A site rich in alanine and leucine poses a problem of fit: it offers few side chains for hydrogen bonding, so a binder must match its contours. The target here, a Sphingomonas protein annotated as an amino acid transporter, presented such a surface on its helices, with arginines and a histidine alongside.

Target sequence: MADLPVAHRDALAMVAGVLRAAAEPWWIIAGTAVALHARVPVAVDDIDVLIGMEDIRLLDAIPGIRVRARDNHLRFRSRFYAASTAGGVAIEYMGGFELCHAGHWEPVAPRSRVLLDIGGGLSIPVPDRAELAAMLARFGRAKDLARIALLSG

Starting design, an 89-residue minibinder: SVEELFEKLRDIAVEFVELYFTGKVSAKDFKEVVEAMAKVSEAYEKLPDDDKEYLKVMFDLWIEVAKKIGDPEIDKLLEKVEKLKEKVQ

Predicted structure:
Amino acid sequence: MADLPVAHRDALAMVAGVLRAAAEPWWIIAGTAVALHARVPVAVDDIDVLIGMEDIRLLDAIPGIRVRARDNHLRFRSRFYAASTAGGVAIEYMGGFELCHAGHWEPVAPRSRVLLDIGGGLSIPVPDRAELAAMLARFGRAKDLARIALLSG
Amino acid sequence: SVEELFEKLRDIAVEFVELYFTGKVSAKDFKEVVEAMAKVSEAYEKLPDDDKEYLKVMFDLWIEVAKKIGDPEIDKLLEKVEKLKEKVQ
């Protein structure tokens, strides 16, 4: 079951429309990607988008887009952050997203790409289950572990 | 230090997840995770709240994963995981 709230589906459709012209692969990750893979009802708060640095200018077309300085987690950073809200749904866009592991910054760049159905004939690119699980494990927060559990089922 | 124990647990957990989802995990890998959890659990009260929550959720995850693997050696370790979980209520 890939039924998302209408607001989330509409937000994803808007993002996919803007990023149709992307020169590099892009992905939906984290909680929304888990919800799409797990096929069970789960709470979906935010939409997290990985975007190529060549494509950040495409985001100018997104209503209400704001480039942001984010409080960096000791283990997370991005070369580019932006945010918008669509229908009450928060969307974050990350270019050049990296994790700190053992004192070194490593890119978060999926090698897989799976198109998952969001209803209405629309599909969204996400990492496959194995890469998404590994990504969540590397994020290393309690909520990320809970999301891995949903992927294993 | 407590911080070092927890960081080691996180690293071992990442490796375990990668092996599990690619079909390469073994009972030895699971034992390593359980041993790391036991060490961190001994220092549980010294953990920051976010790390305490991480550990609690990790117990639930590993119990679920162990049941799906079905390896007899991993099943023997489930009793230890359940006991550790009870201690960190």
């Amino acid at each position: 079951m890939a039924d998302l709230p209408v607001a989330h589906r509409d937000a994803l459709a808007m993002v996919a429309g803007v990023l149709r012209a992307a020169a590099e692969p892009w992905w939906i990750i984290a909680g929304t990607a888990v919800a799409l893979h797990a096929r069970v009802p789960v709470a979906v708060d935010d939409i997290d988008v990985l975007i190529g640095m060549e494509d950040i200018r495409l985001l100018d077309a997104i209503p209400g887009i704001r480039v942001r300085a984010r409080d960096n987690h000791l283990r997370f950073r991005s070369r580019f952050y932006a945010a918008s809200t669509a229908g009450g749904v928060a969307i974050e866009y990350m270019g050049g997203f990296e994790l700190c592991h053992a004192g070194h910054w490593e890119p978060v760049a999926p090698r897989s790409r799976v198109l998952l159905d969001i209803g209405g004939g629309l599909s969204i690119p996400v990492p496959d289950r194995a890469e998404l699980a590994a990504m969540l494990a590397r994020f290393g927060r309690a909520k990320d572990l809970a999301r891995i559990a949903l992927l294993s089922g | 230090s407590v911080e070092e124990l927890f960081e080691k647990l996180r690293d071992i957990a990442v490796e375990f997840v990668e092996l599990y989802f690619t079909g390469k995990v073994s009972a030895k890998d699971f034992k390593e995770v359980v041993e790391a959890m036991a060490k961190v659990s001994e220092a549980y009260e010294k953990l920051p709240d976010d790390d305490k929550e991480y550990l609690k959720v990790m117990f639930d995850l590993w119990i679920e994963v162990a049941k799906k693997i079905g390896d007899p050696e991993i099943d023997k370790l489930l009793e230890k995981v359940e006991k550790l979980k009870e201690k960190v209520q």

The binder met this surface with its first and third helices. Every structure and outcome below was computed, and no affinity was measured.

## Mutant 1: R10F and F21Y

The binder's Arg10 lay near the like-charged target Arg75, while its Phe21 rested on target Ala130, Ala133, Ile148, Leu151 and Ser152. With both swaps, the predicted interaction suffered badly. Phe10 packed against target His101 and Arg138, and Tyr21 added a hydrogen bond to the backbone of target Ile148. Burying a hydroxyl may have been costly, but neither swap was tested alone.

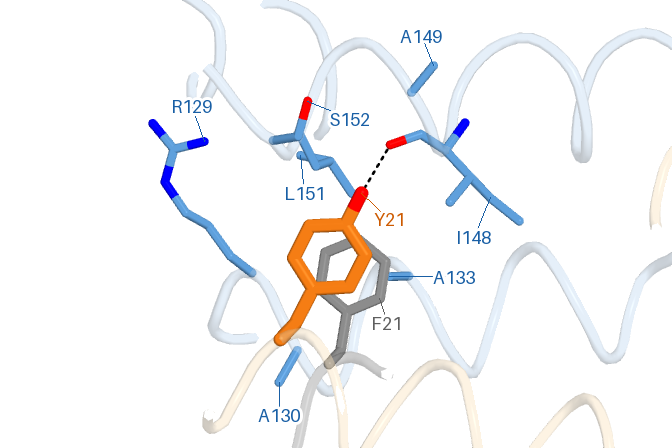
F21Y near target Ala130, Ala133 and Ile148, with the old side chain gray, the new one orange and target residues blue. Here and below, any dashes link polar atoms that lie close in one sampled model; the description keeps to bonds found in a majority of the models.

## Mutant 2: V17L, F21Y, Y54F and E64D

Besides Phe21, these swaps replaced binder Val17, on target Ala133; Tyr54, on target Gly140, Arg141 and Leu145; and Glu64, which grazed target Ala149 and Ser152. Predicted binding worsened sharply. Leu17 moved to target Ile148, Tyr21 again bonded to the target backbone, Phe54 kept the old contacts, and Asp64 brushed only Ser152. Crowding at positions 17 and 21 was one possible cause.

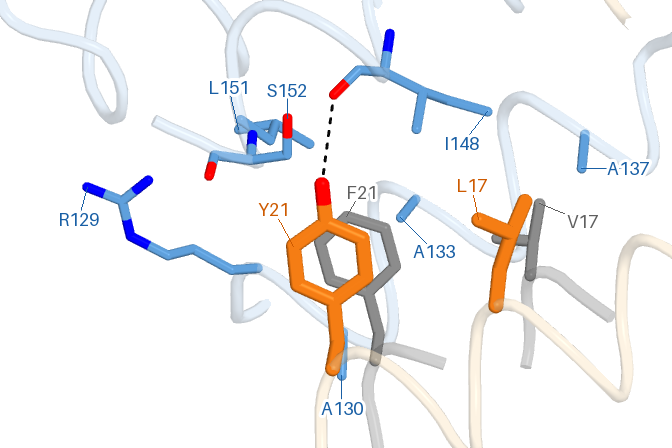
F21Y and V17L beside target Ala133, Ile148 and Leu151.

## Mutant 3: R10F and I69L

The binder's Arg10, near target Arg75, was replaced along with Ile69, which had no lasting target contact. Modelled binding was worse than that of the running best. Phe10 again lay on target His101 and Arg138, Leu69 stayed clear, and binder Glu18 lost target Ala134. Removing an apparent charge repulsion was evidently not enough.

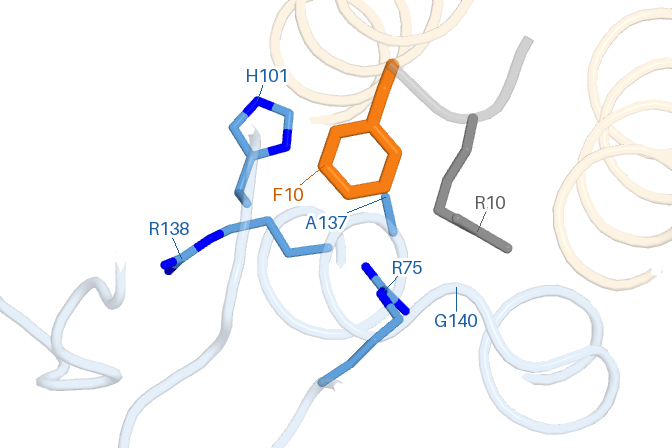
R10F among target Arg75, His101 and Arg138.

## Mutant 4: V17N and F21V

The binder's Val17 and Phe21 had both covered target Ala133, with the ring extending to Ile148 and Leu151. The predicted outlook for this pair was strongly negative. No reliable pose emerged, so new contacts could not be assigned. A polar amide and a smaller neighbor plausibly left this nonpolar patch poorly covered.

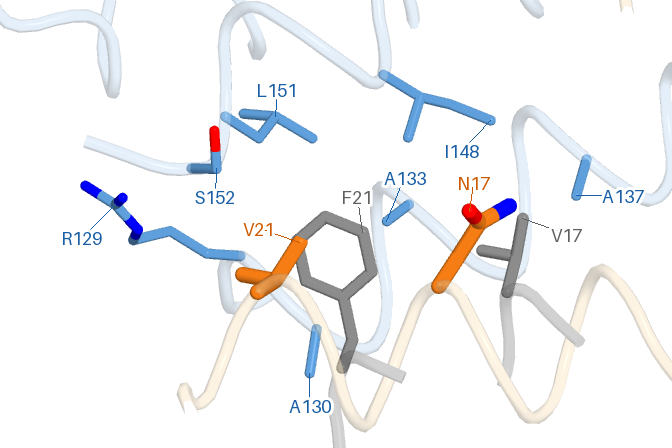
F21V and V17N with target Ala130, Ala133 and Ile148.

## Mutant 5: F21V and V57L

The same Phe21 swap was paired with a change at binder Val57, which touched target Ala142 and Leu145. This mutant was expected to bind much like the running best. Val21 contacted target Arg129, Ala130, Ala133 and Leu151, and Leu57 kept the valine's partners. The ring seemed dispensable in this pairing, casting suspicion on Asn17 in the previous mutant.

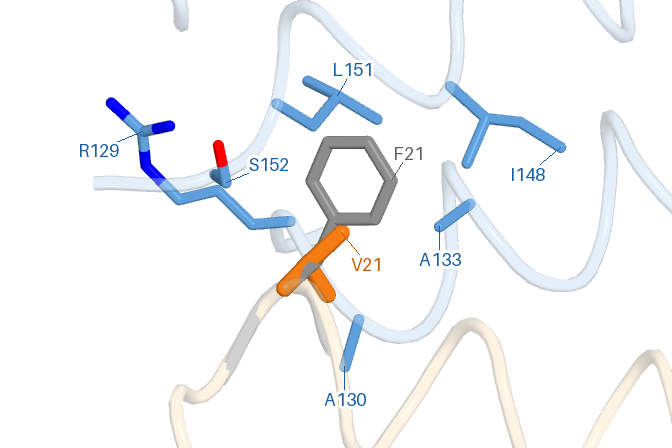
F21V near target Arg129, Ala133 and Leu151, with the old binder laid onto the new pose.

## Mutant 6: V57A

Here the binder's Val57, against target Ala142 and Leu145, was shortened on its own. The predicted interaction benefited, and V57A entered the running best. Ala57 retained both partners, binder Phe21 reached target Arg129, and binder Tyr54 gained a hydrogen bond to the backbone of target Ala137. The smaller side chain may have let the helices settle together more comfortably.

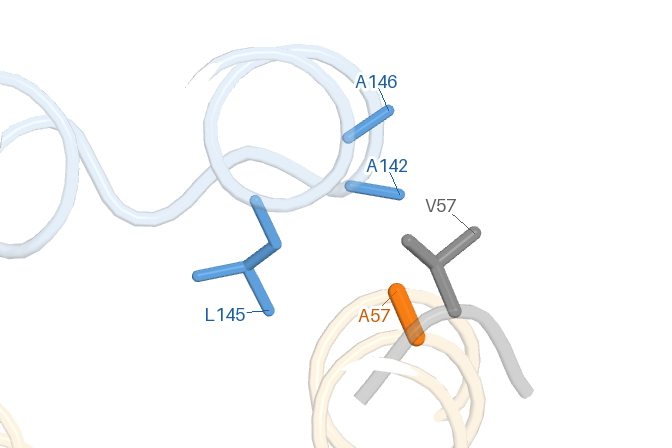
V57A facing target Ala142, Leu145 and Ala146.

## Mutant 7: R10Y

In the new running best, binder Arg10 lay against target Arg75. With tyrosine in its place, computed binding worsened. Tyr10 packed on target His101 and Arg138, as phenylalanine had, and left Arg75. These contacts did not explain the decline.

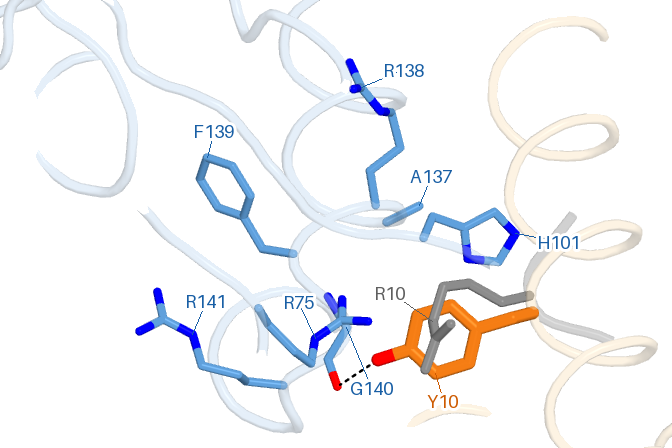
R10Y near target Arg75, His101 and Arg138.

## Mutant 8: V17H

The binder's Val17 sat on target Ala133. Predicted binding after V17H was far worse than that of the running best. His17 contacted target Ile148 instead. A bulky, polar ring probably fitted poorly over the alanine, consistent with the earlier setbacks involving leucine and asparagine.

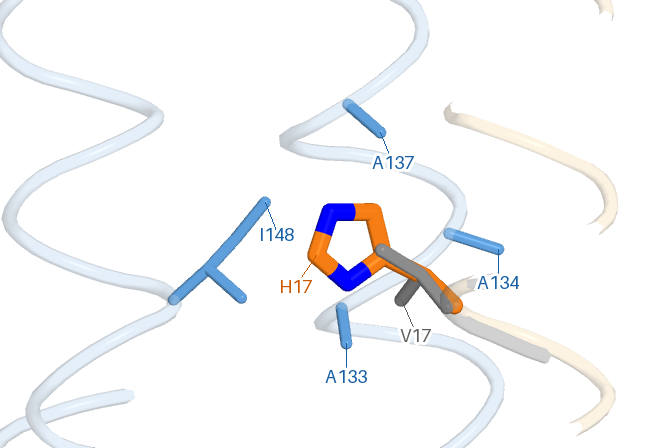
V17H among target Ala133, Ala137 and Ile148.

## Mutant 9: E7R

This swap reversed the charge of binder Glu7, which only skimmed target Ala102. The predicted outlook was neutral, and the swap was not kept. Arg7 found no stable partner, suggesting that charge mattered little at this edge.

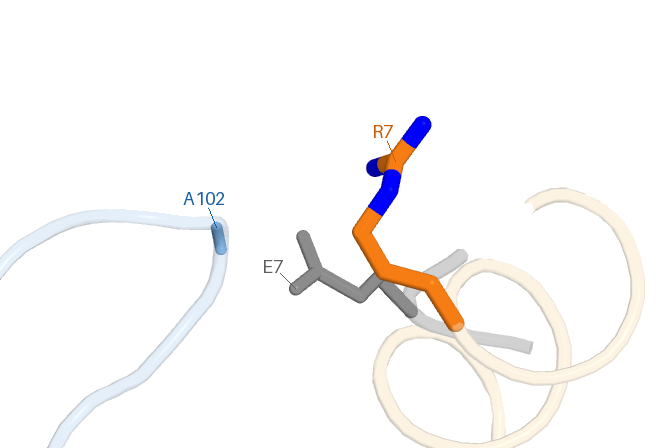
E7R beside target Ala102.

## Mutant 10: L61A

The binder's Leu61 spanned target Leu145, Ile148 and Ala149. The alanine mutant was predicted to bind about as tightly as the running best, which stayed in place. Ala61 kept only Leu145, but binder Val17 reached Ile148, and binder Trp62 reached both Leu145 and Ile148. These neighbors may have compensated.

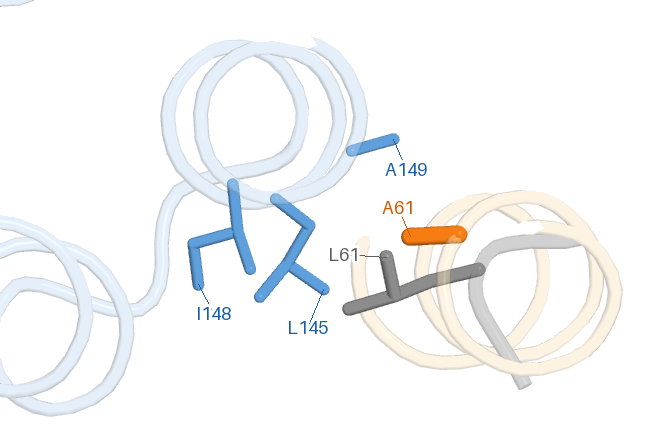
L61A opposite target Leu145, Ile148 and Ala149.

## Mutant 11: R10Y and D51Q

The binder's Arg10, against target Arg75, was changed together with Asp51, which had no regular partner on the target. The modelled interaction suffered. Tyr10 now hydrogen-bonded to Arg75 and the backbone of target Arg138, while Gln51 stayed clear. Lost contacts, including binder Tyr20 with target Ser152, may have offset those bonds.

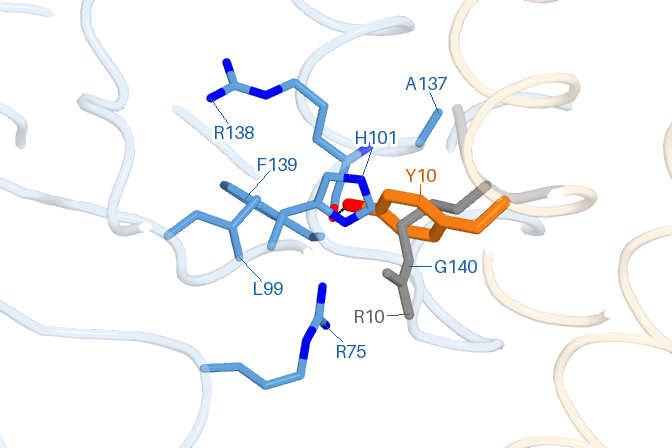
R10Y with target Arg75, His101 and Arg138.

## Mutant 12: E53R

By now the binder's Glu53 made only glancing contact with target Ala142. With this charge reversal, predicted binding held, and the running best was unchanged. Arg53 touched Ala142 just as lightly, so neither charge seemed to have a role there.

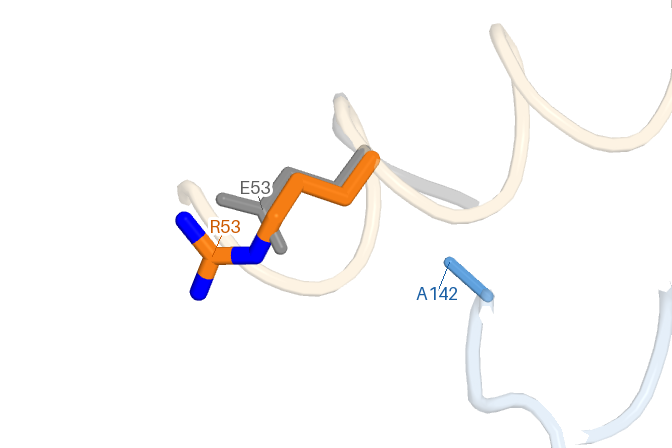
E53R beside target Ala142.

## Mutant 13: F30Y and E64K

Neither Phe30, on the binder's second helix, nor its Glu64 touched the target consistently. Computed binding after these swaps was better than that of the running best, and both were carried forward. Tyr30 remained off the interface, whereas Lys64 packed on target Ala149 and hydrogen-bonded to its backbone. Lysine suits the exposed carbonyls near a helix end, making it the likelier contributor, though it was not isolated.

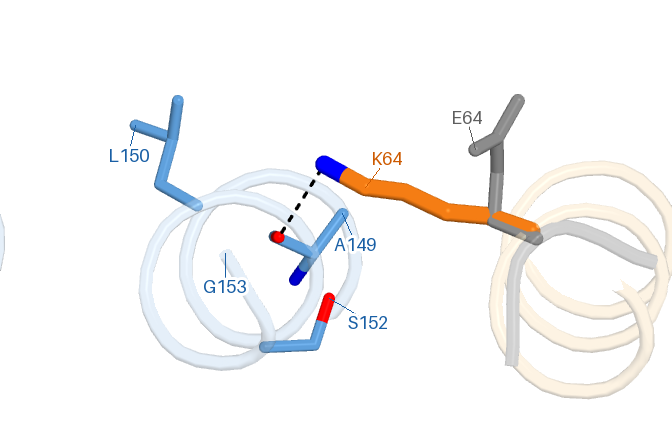
E64K near target Ala149, Leu150 and Ser152.

## Mutant 14: L61T

The binder's Leu61 still covered target Leu145, Ile148 and Ala149. The predicted outlook with threonine was negative. Thr61 bonded to the backbone of Leu145 but left Ala149, and binder Lys64 lost its hydrogen bond. Since alanine had been tolerated earlier, polarity or branching near the backbone was a likelier problem than size.

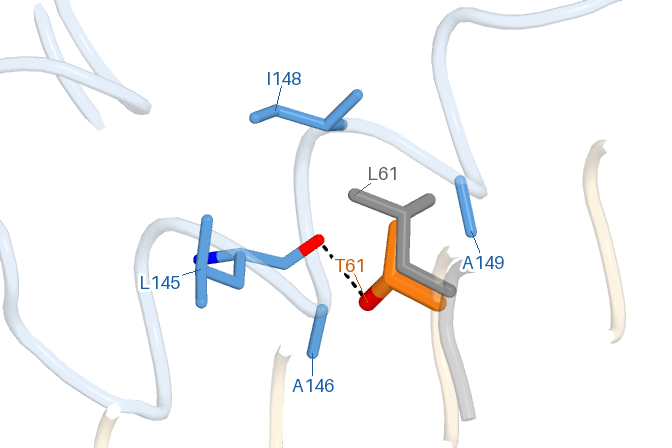
L61T facing target Leu145, Ile148 and Ala149.

## Mutant 15: R10I, V17L, E53D and L61H

Binder Arg10 had bonded to the backbone of target Gly140, and Val17 had covered target Ala133 and Ala137. Glu53 had grazed target Ala142, and Leu61 had spanned target Leu145, Ile148 and Ala149. This mutant was expected to bind far more loosely. The pose shifted: Ile10 met target Arg138 and Gly140, Leu17 traded Ala137 for Ile148, and Asp53 and His61 lost steady contact. Disrupted central packing was plausible, but no single swap could be blamed.

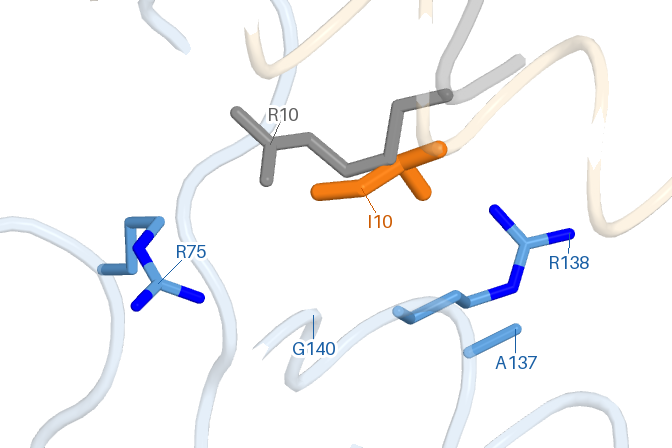
R10I near target Arg75, Arg138 and Gly140.

## Mutant 16: R10Y, V65L, G70R and E82K

The binder's Arg10 lay near target Arg75 and bonded to the backbone of target Gly140, while its Val65, Gly70 and Glu82 had no persistent target contacts. The predicted interaction benefited, and all four swaps were kept. Tyr10 repeated its contacts from mutant 11, Leu65 brushed target Ser152, and binder Lys68 regained a hydrogen bond to that serine's backbone. Arg70 and Lys82 stayed off the interface. Because R10Y had fared worse both alone and with D51Q, the gain probably depended on the other swaps or on the changed background.

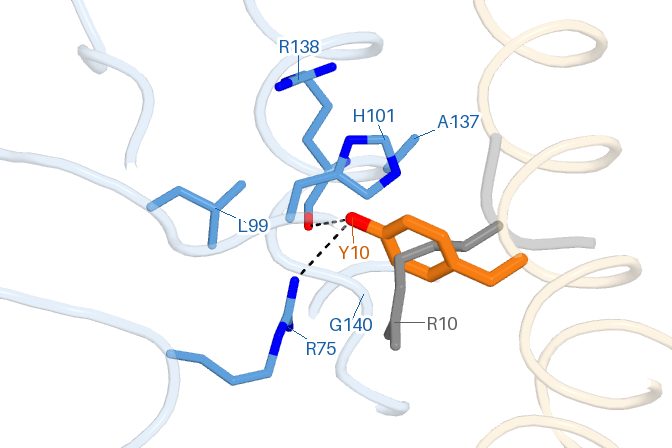
R10Y among target Arg75, His101 and Arg138.

## What the target wanted

Mutant 16 was the best design overall, with a confidently modelled interface and far better predicted binding than the start. It carried R10Y, F30Y, V57A, E64K, V65L, G70R and E82K.

Final sequence: SVEELFEKLYDIAVEFVELYFTGKVSAKDYKEVVEAMAKVSEAYEKLPDDDKEYLKAMFDLWIKLAKKIRDPEIDKLLEKVKKLKEKVQ

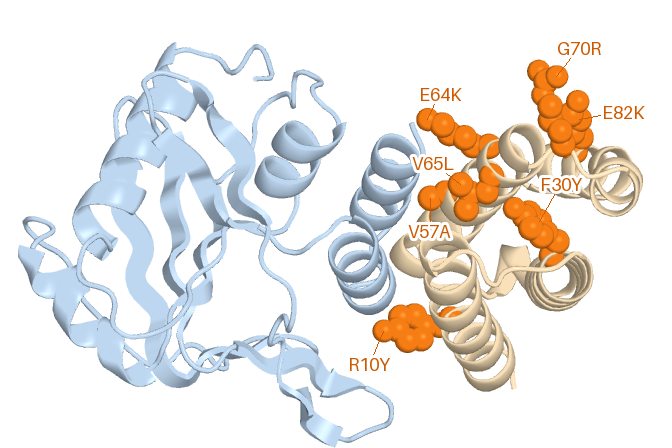
The final complex, with the target pale blue, the binder pale orange and side chains that differ from the start as orange spheres.

The predictions favored a compact, nonpolar center. On the binder's first helix, Val14, Val17 and Phe21 covered the target's alanine-rich face, with valine preferred to every alternative tried at 17. On the third, Tyr54, Ala57, Met58 and Leu61 surrounded target Leu145. Alanine outperformed valine at 57, and either leucine or alanine served at 61.

Polar contacts lay at the rim: binder Asp11 with target His101, and binder Lys64 and Lys68 with the backbone of target Ala149 and Ser152. Tyrosine at binder position 10 was favored only in the final combination, and charge reversals at 7 and 53 made little difference.

The predictions argued against larger or polar residues at binder position 17, polar ones at 61 and, less certainly, tyrosine at 21. At this site, an added hydrogen bond was no assurance of better predicted binding.